# Varying a minibinder against SirA

The starting design was a helical minibinder of 63 residues, set against SirA, the sporulation inhibitor of replication protein from Bacillaceae. All structures and outcomes described here were computed, and none was tested experimentally.

Target sequence: MERHYYTYLIEEEFASHYFGRESVMFKLFYDYHWTSPDQKSQLAAKQIEFITKPIPAAHIHKRMKMNLCREDYTQVDYVYRLIVPKGSASFIIKDRHIEILAKGPFDAETVFFEVLRKVSPCFLAMDFNMKRYGWLNPVKERNFV

Starting design: MIPPPLTEEEVEKLEEIVKTPEGRREFLKAILIMPEEERDELLQRIENNKRGAELFDEFLEKA

This is the structural model for those sequences.
Amino acid sequence: MERHYYTYLIEEEFASHYFGRESVMFKLFYDYHWTSPDQKSQLAAKQIEFITKPIPAAHIHKRMKMNLCREDYTQVDYVYRLIVPKGSASFIIKDRHIEILAKGPFDAETVFFEVLRKVSPCFLAMDFNMKRYGWLNPVKERNFV
Amino acid sequence: MIPPPLTEEEVEKLEEIVKTPEGRREFLKAILIMPEEERDELLQRIENNKRGAELFDEFLEKA
């Protein structure tokens, strides 16, 4: 069973605004993802840029090294790969999103999601093929007193 | 049914929006949260006015 996540860092204002209405953001990303490159809307691209932040790659690499000092992974450039019995996952850092590819019955990608949760509560992970999405930090009561 | 082009008054408002970073950010936000049907109609009305379309292209470049 294969999983492919596109993970974006959402600006705090929009993370708060769309809490409980994540489907609106998902539709924007979903439509953009499935549009051919030569037909992609400039407006949608600007909206995605507007509601997201650049990936803090240096910070993520630092967290990865601190948390993945274990034997079951490799790292080449911006790609981390974990292989375990019954599962594998790749973590690929791009400028404005992270791609996580996972295979097998074991949820190997959980290690990567835990690193991202420590970086920010505002990561939104999306599997466009399976039409599934969610915050990596799913705090149902995001109360700001 | 073809939505009417933007009016001259509406074109003037769009021109003011395009002028400033704050106006552009608020317009991007407004389009994002606007109901899909209302947004699609607005975008068509902009496209149906030559000056409106030029301003919208400028807005997208500067946004």

The binder's second helix supplied much of the interface. Its R25, L28 and K29 gathered around target F50, with K29 also touching target F14 and forming a salt bridge to target E13. Binder L32 lay against target F14, Y18 and Q47. Nearby, binder I31, L43, F56 and L60 surrounded target L43, and the backbone of the binder's last residue, A63, hydrogen-bonded to target K46. Both chains had an L28 and an L43, so the chain labels deserve attention.

## Round 1: I33F

The binder mutation I33F was strongly favored by the calculation. In helix 2, isoleucine had only grazed target H17 and Y18, whereas phenylalanine settled against target F14, Y18, R21 and V24. The broad ring probably filled a largely nonpolar patch that isoleucine could not cover. Its binder neighbors adjusted too: K29 reached target Y18, and L32 traded target F14 and Y18 for target V24 and L28. This variant became the working design, the standard against which the next mutations were judged.

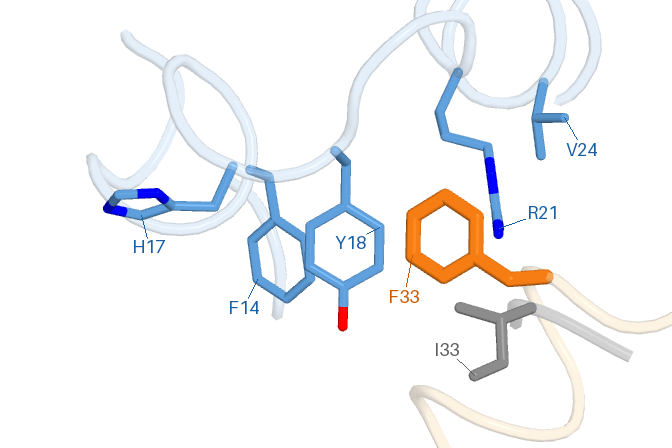
I33F beside target F14, H17, Y18, R21 and V24, with the old side chain gray, the new one orange and target residues blue. The close-ups each come from a single predicted structure, whose polar contacts are dashed; a bond that most other predictions lack is treated as absent in the text.

## Round 2: L28V and I31L

Together, L28V and I31L had a large negative predicted effect. In helix 2, V28 kept leucine's contact with target F50 and added target Q47, while L31 rested on target L43, which isoleucine had only skimmed. These contacts did not explain the loss. Valine generally suits helices less well than leucine, but neither mutation was tested alone. Both were dropped.

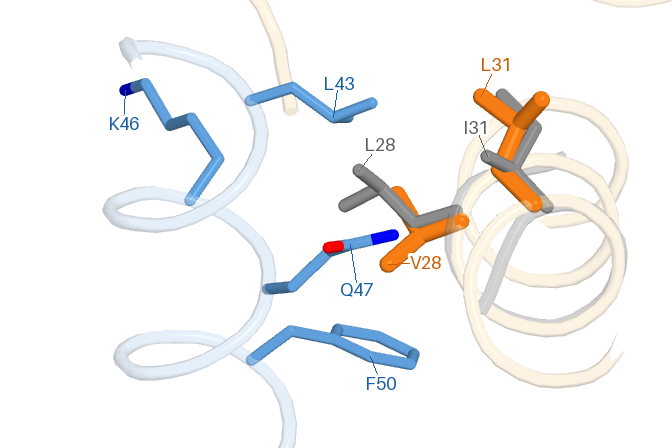
L28V and I31L with target L43, K46, Q47 and F50.

## Round 3: L28Q and E36K

The calculation disfavored L28Q with E36K, and the working design stood. Binder Q28 stayed on target F50 and hydrogen-bonded to the backbone of target K46, while its own backbone bonded to target Q47. In helix 3, E36 had brushed target K27, but K36 found no lasting partner. Binder L32 also shifted from target V24 and L28 toward target F14, F50 and I51. The cost may have come from that shift, from partly burying a polar amide, or from bringing two lysines near each other.

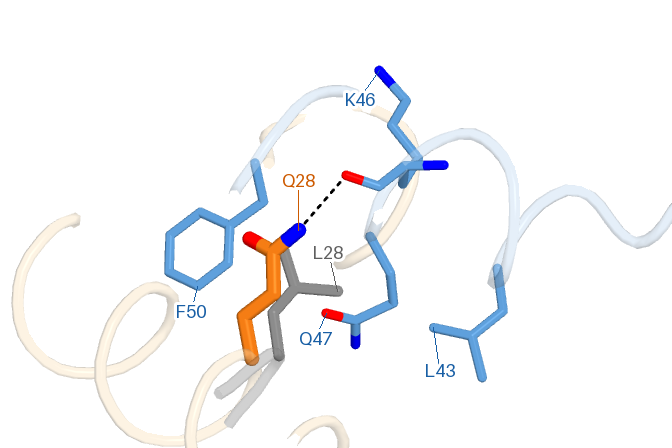
L28Q near target L43, K46, Q47 and F50.

## Round 4: E61F

The predicted effect of E61F was neutral. Glutamate and phenylalanine alike made only glancing contact with target K46 from this helix 4 position, although binder L60 lost its contact with target Q42. The ring presumably had too little target surface within reach to contribute. The mutation was not kept.

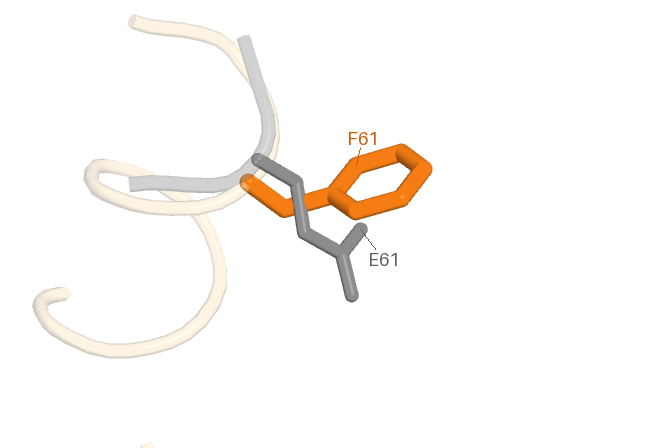
E61F, with no target residue close enough to be drawn.

## Round 5: R25K and L32F

R25K combined with L32F was heavily disfavored and was discarded. Binder R25 had leaned on target F50, and binder L32 had sat among target V24, L28 and Q47. The variant could not be placed reliably on the target, leaving its new contacts unknown. Crowding by the ring at position 32 was plausible, though the change at 25 could also have contributed.

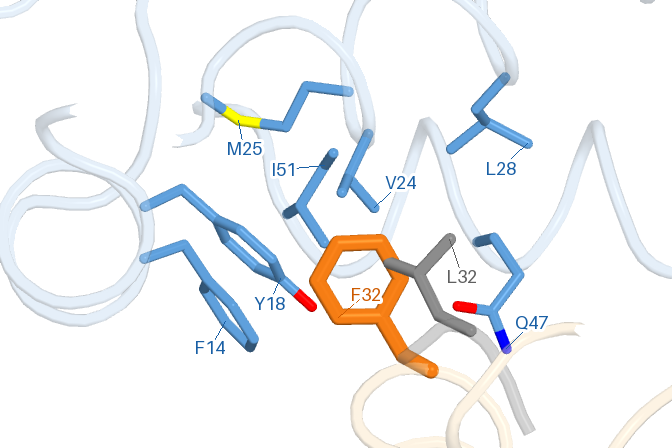
L32F with target F14, Y18, V24, M25, L28, Q47 and I51.

## Round 6: L28Y and E36D

For L28Y with E36D, the predicted effect was negative. Where leucine had touched target F50, tyrosine spread across target L43, K46, Q47 and F50. Binder D36 turned a faint contact with target K27 into a salt bridge. Against these gains, binder A63 lost its backbone hydrogen bond to target K46, perhaps because the bulky ring disturbed that lysine. The added contacts did not improve the design, and neither mutation was retained.

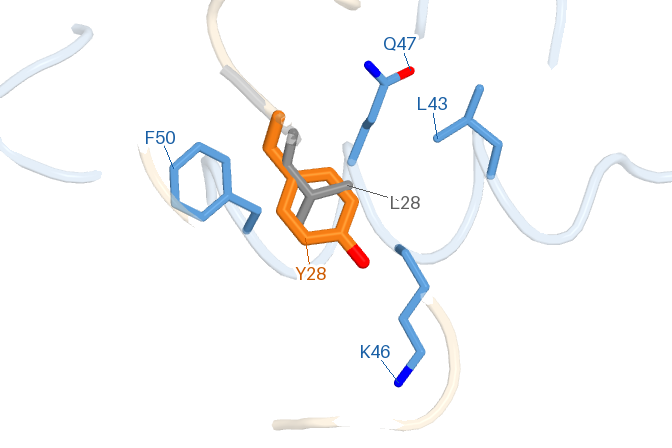
L28Y alongside target L43, K46, Q47 and F50.

## Round 7: I31Q

The single mutation I31Q was strongly disfavored by the calculation. Isoleucine had made only light contact with target L43 and Q47, yet with glutamine no dependable arrangement of the complex emerged. One interpretation was that a nonpolar residue here supported the binder's own fold or sheltered the cluster around target L43. The working design kept I31.

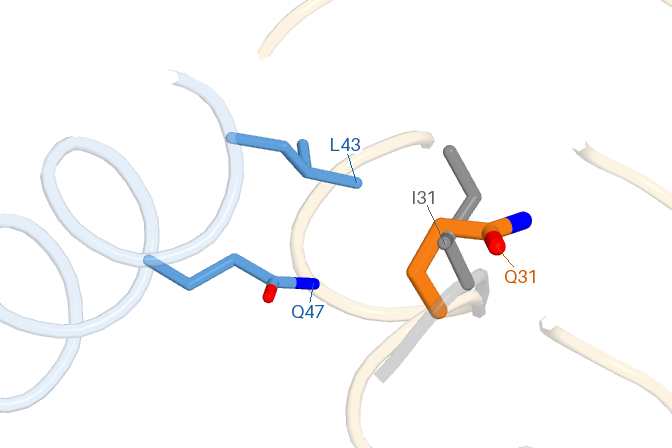
I31Q beside target L43 and Q47.

## Round 8: L32Y and L43I

Pairing L32Y with L43I produced a large negative predicted effect, so both were set aside. Binder L32 had contacted target V24, L28 and Q47, and binder L43, in helix 3, had met target L43. The new complex was too uncertain to interpret. As in round 5, an aromatic ring at position 32 was a suspect, but a second mutation again clouded the comparison.

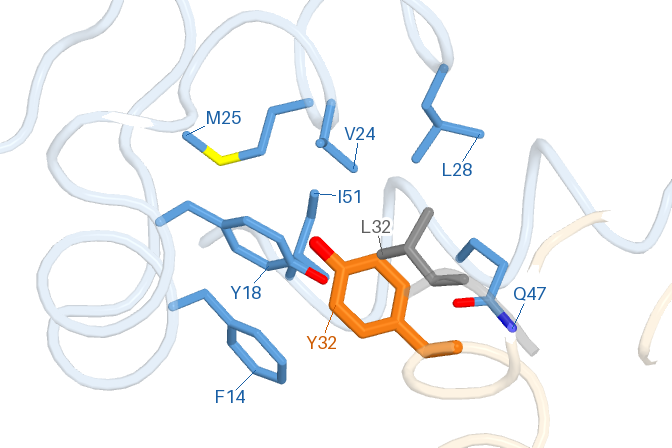
L32Y among target F14, Y18, V24, M25, L28, Q47 and I51.

## Round 9: L28D and A63I

The calculation sharply disfavored L28D with A63I. Previously, binder L28 had covered target F50 and the backbone of binder A63 had bonded to target K46. Afterward, the binder had no trustworthy placement. Aspartate is costly to remove from water and would be a poor partner for an aromatic face, although its share of the loss could not be separated from that of A63I. The working design was unchanged.

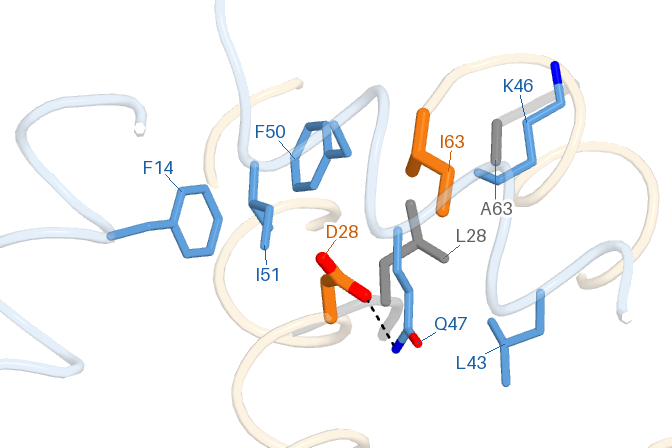
L28D and A63I with target F14, L43, K46, Q47, F50 and I51.

## Round 10: D57Q and A63V

D57Q with A63V was favored by the calculation. In helix 4, D57 had lacked a consistent target partner, while the longer, neutral Q57 hydrogen-bonded to target Q42. At the binder's end, V63 preserved the backbone bond to target K46 and also packed against that residue, whose long hydrocarbon stem can accommodate a nonpolar neighbor. Binder L28 gained contact with target K46 and Q47, and binder F33 made a backbone hydrogen bond to target R21. Either mutation or both could have supplied the gain, and both entered the working design.

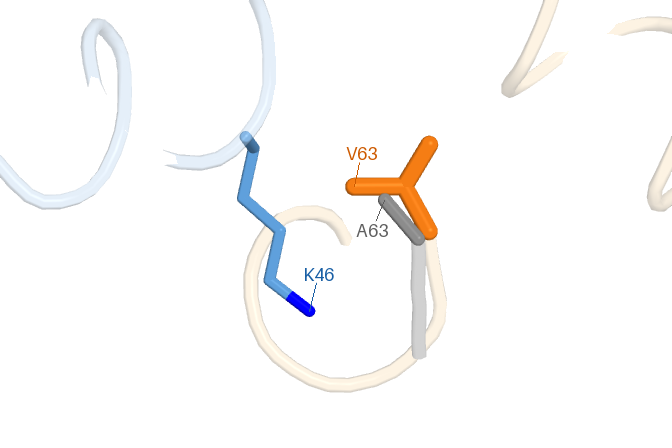
A63V next to target K46.

## Round 11: R25Y and E36A

The predicted effect of R25Y with E36A was strongly negative. In the updated working design, binder R25 formed a salt bridge to target E13, and binder E36 formed another to target K27. Y25 still touched target F50 and A36 had no stable contact, so both bridges vanished. Binder K29 also left target Y18, and binder L32 slid from target V24 and L28 toward target F14. The charge pairs may have helped keep helix 2 aligned. Neither mutation was carried forward.

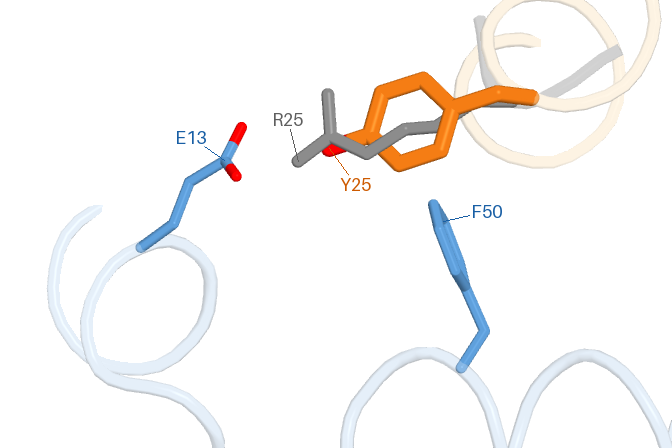
R25Y with target E13 and F50.

## Round 12: L32Y

On its own, L32Y was heavily disfavored and was not adopted. Tyrosine retained leucine's contacts with target L28 and Q47, lost target V24, and reached target F14, Y18 and I51. Meanwhile, binder K29 came away from target F14 and Y18, and binder F33 lost its backbone bond to target R21. With the mutation isolated, a reasonable inference was that the large, polar-tipped ring fitted only at its neighbors' expense.

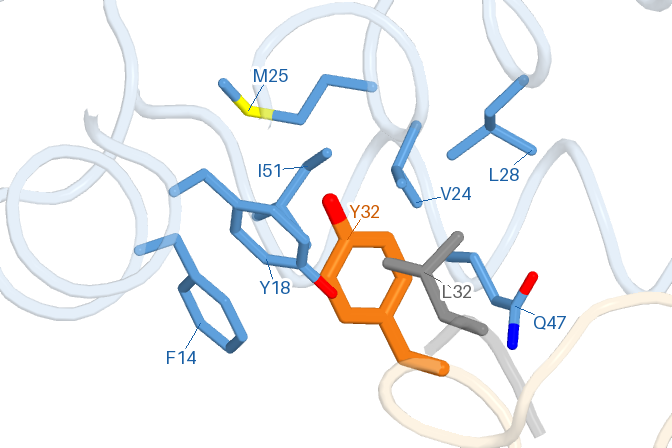
L32Y surrounded by target F14, Y18, V24, M25, L28, Q47 and I51.

## Round 13: L32Q

L32Q had a large negative predicted effect. Glutamine gave up target V24 and L28, lay against target F14 and I51, and hydrogen-bonded to target Y18 and Q47. Binder L28 lost its packing against target K46 and Q47, and binder E36 approached the like charge of target D31. The new hydrogen bonds apparently did not repay the burial of an amide in mostly nonpolar surroundings. Leucine stayed, seemingly suited by both its shape and its hydrophobicity.

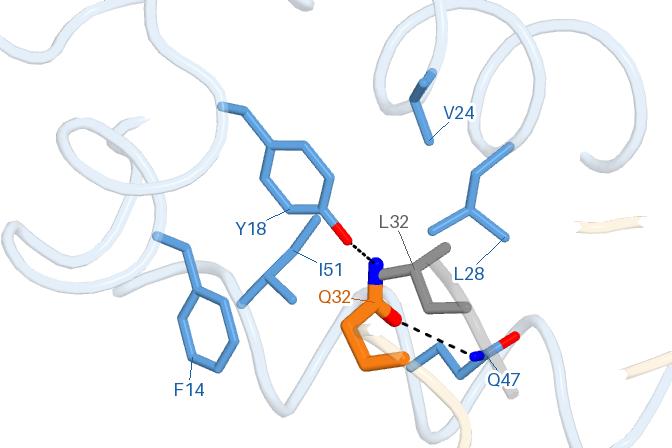
L32Q with target F14, Y18, V24, L28, Q47 and I51.

## Round 14: R25P and L43F

R25P and L43F were strongly disfavored as a pair, and both were dropped. Binder P25 remained against target F50 but could not replace the salt bridge to target E13, while binder F43 met target L43 as leucine had. Binder K29 lost target Y18, and binder L32 lost target V24 and L28. That pattern echoed round 11, consistent with a positioning role for R25. Proline could also have distorted helix 2, or phenylalanine crowded the binder's core.

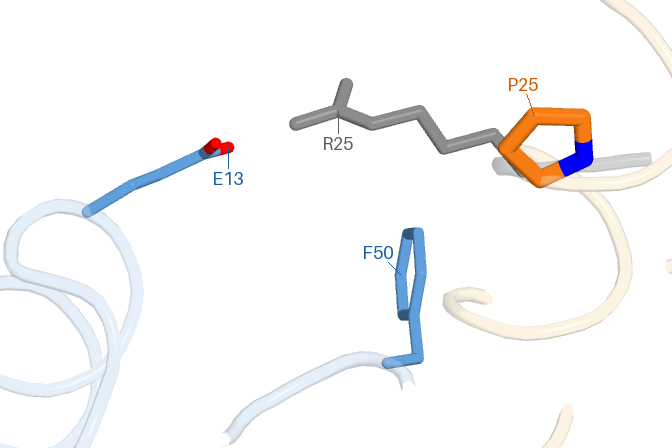
R25P near target E13 and F50.

## Round 15: K29V and I31L

For K29V with I31L, the predicted effect was positive. V29 gave up lysine's salt bridge to target E13 and its contact with target Y18, but remained against target F14 and F50. L31 packed against target L43, which isoleucine had only brushed. Binder L28 added a backbone hydrogen bond to target Q47, and binder L32 reached target I51.

A compact nonpolar residue may have suited the two target rings better than lysine did. I31L had also appeared in the disfavored pair of round 2, so its own contribution remained unresolved. Both mutations joined the working design.

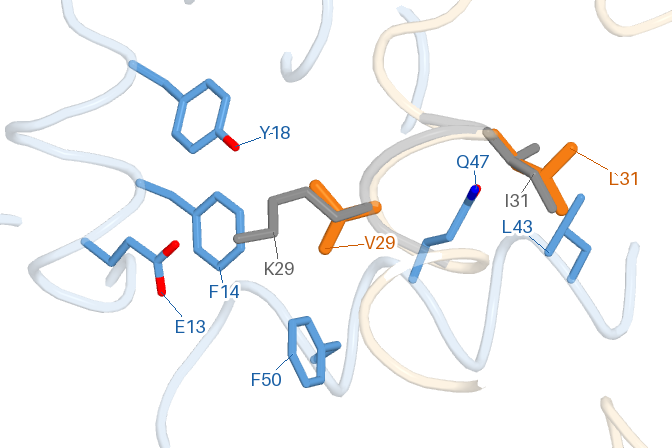
K29V and I31L with target E13, F14, Y18, L43, Q47 and F50.

## Round 16: L32F and F33L

Exchanging two neighbors through L32F and F33L was strongly disfavored by the calculation. F32 kept leucine's partners and added target Y18 and M25. L33, however, touched only target Y18, abandoning target F14, R21 and V24. Extra bulk at position 32 apparently could not substitute for the ring at 33, and may itself have been harmful. The exchange was rejected.

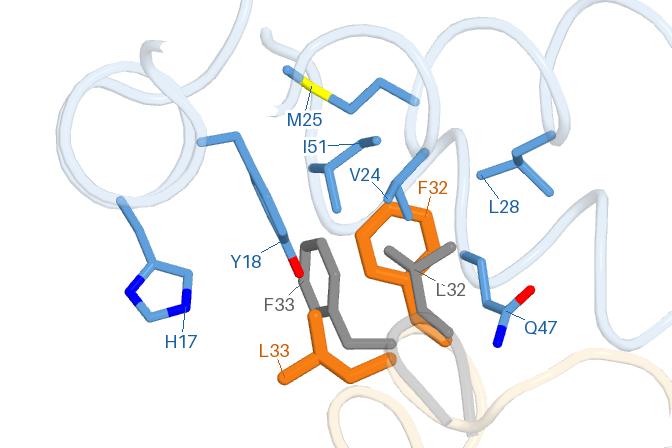
L32F and F33L among target H17, Y18, V24, M25, L28, Q47 and I51.

## The best design

The best design carried K29V, I31L, I33F, D57Q and A63V. The calculation favored it over the start by a wide margin, and its interface was predicted with confidence.

Final sequence: MIPPPLTEEEVEKLEEIVKTPEGRREFLVALLFMPEEERDELLQRIENNKRGAELFQEFLEKV

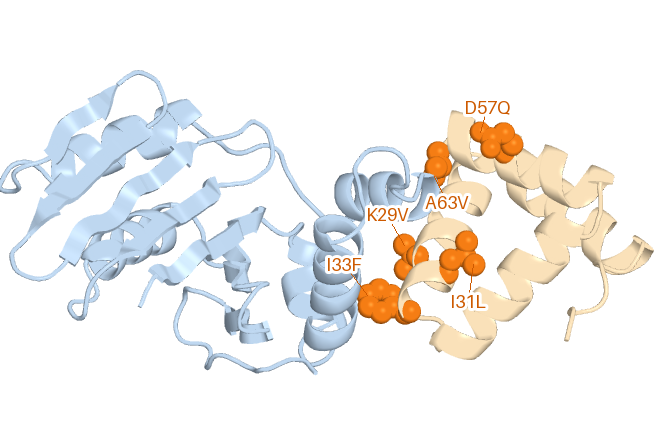
The whole final complex, with the target pale blue, the binder pale orange and side chains that differ from the start as orange spheres.

## What SirA wants from a binder

The predictions favored a closely fitted nonpolar face on binder helix 2. Phenylalanine at 33 covered target F14, Y18, R21 and V24, and leucine at 32 fitted among target V24, L28, Q47 and I51. Single mutations supported both choices. Evidence from pairs pointed to leucine at 28 and valine at 29 around target F50. Binder position 31 accepted an aliphatic side chain beside target L43, which binder L43, F56 and L60 also contacted.

Around this face, the favored design placed binder R25 against target F50, binder E36 opposite target K27, binder Q57 at target Q42 and binder V63 on target K46. These preferences were less certain, because each position changed only alongside another.

The predictions argued most directly against glutamine at binder 31 or 32 and tyrosine at 32. They also disfavored every pair that put phenylalanine at 32 or replaced binder R25, L28, F33, E36 or L43. Additional bulk or hydrogen bonds were generally a poor trade when they disturbed the packing of neighboring residues.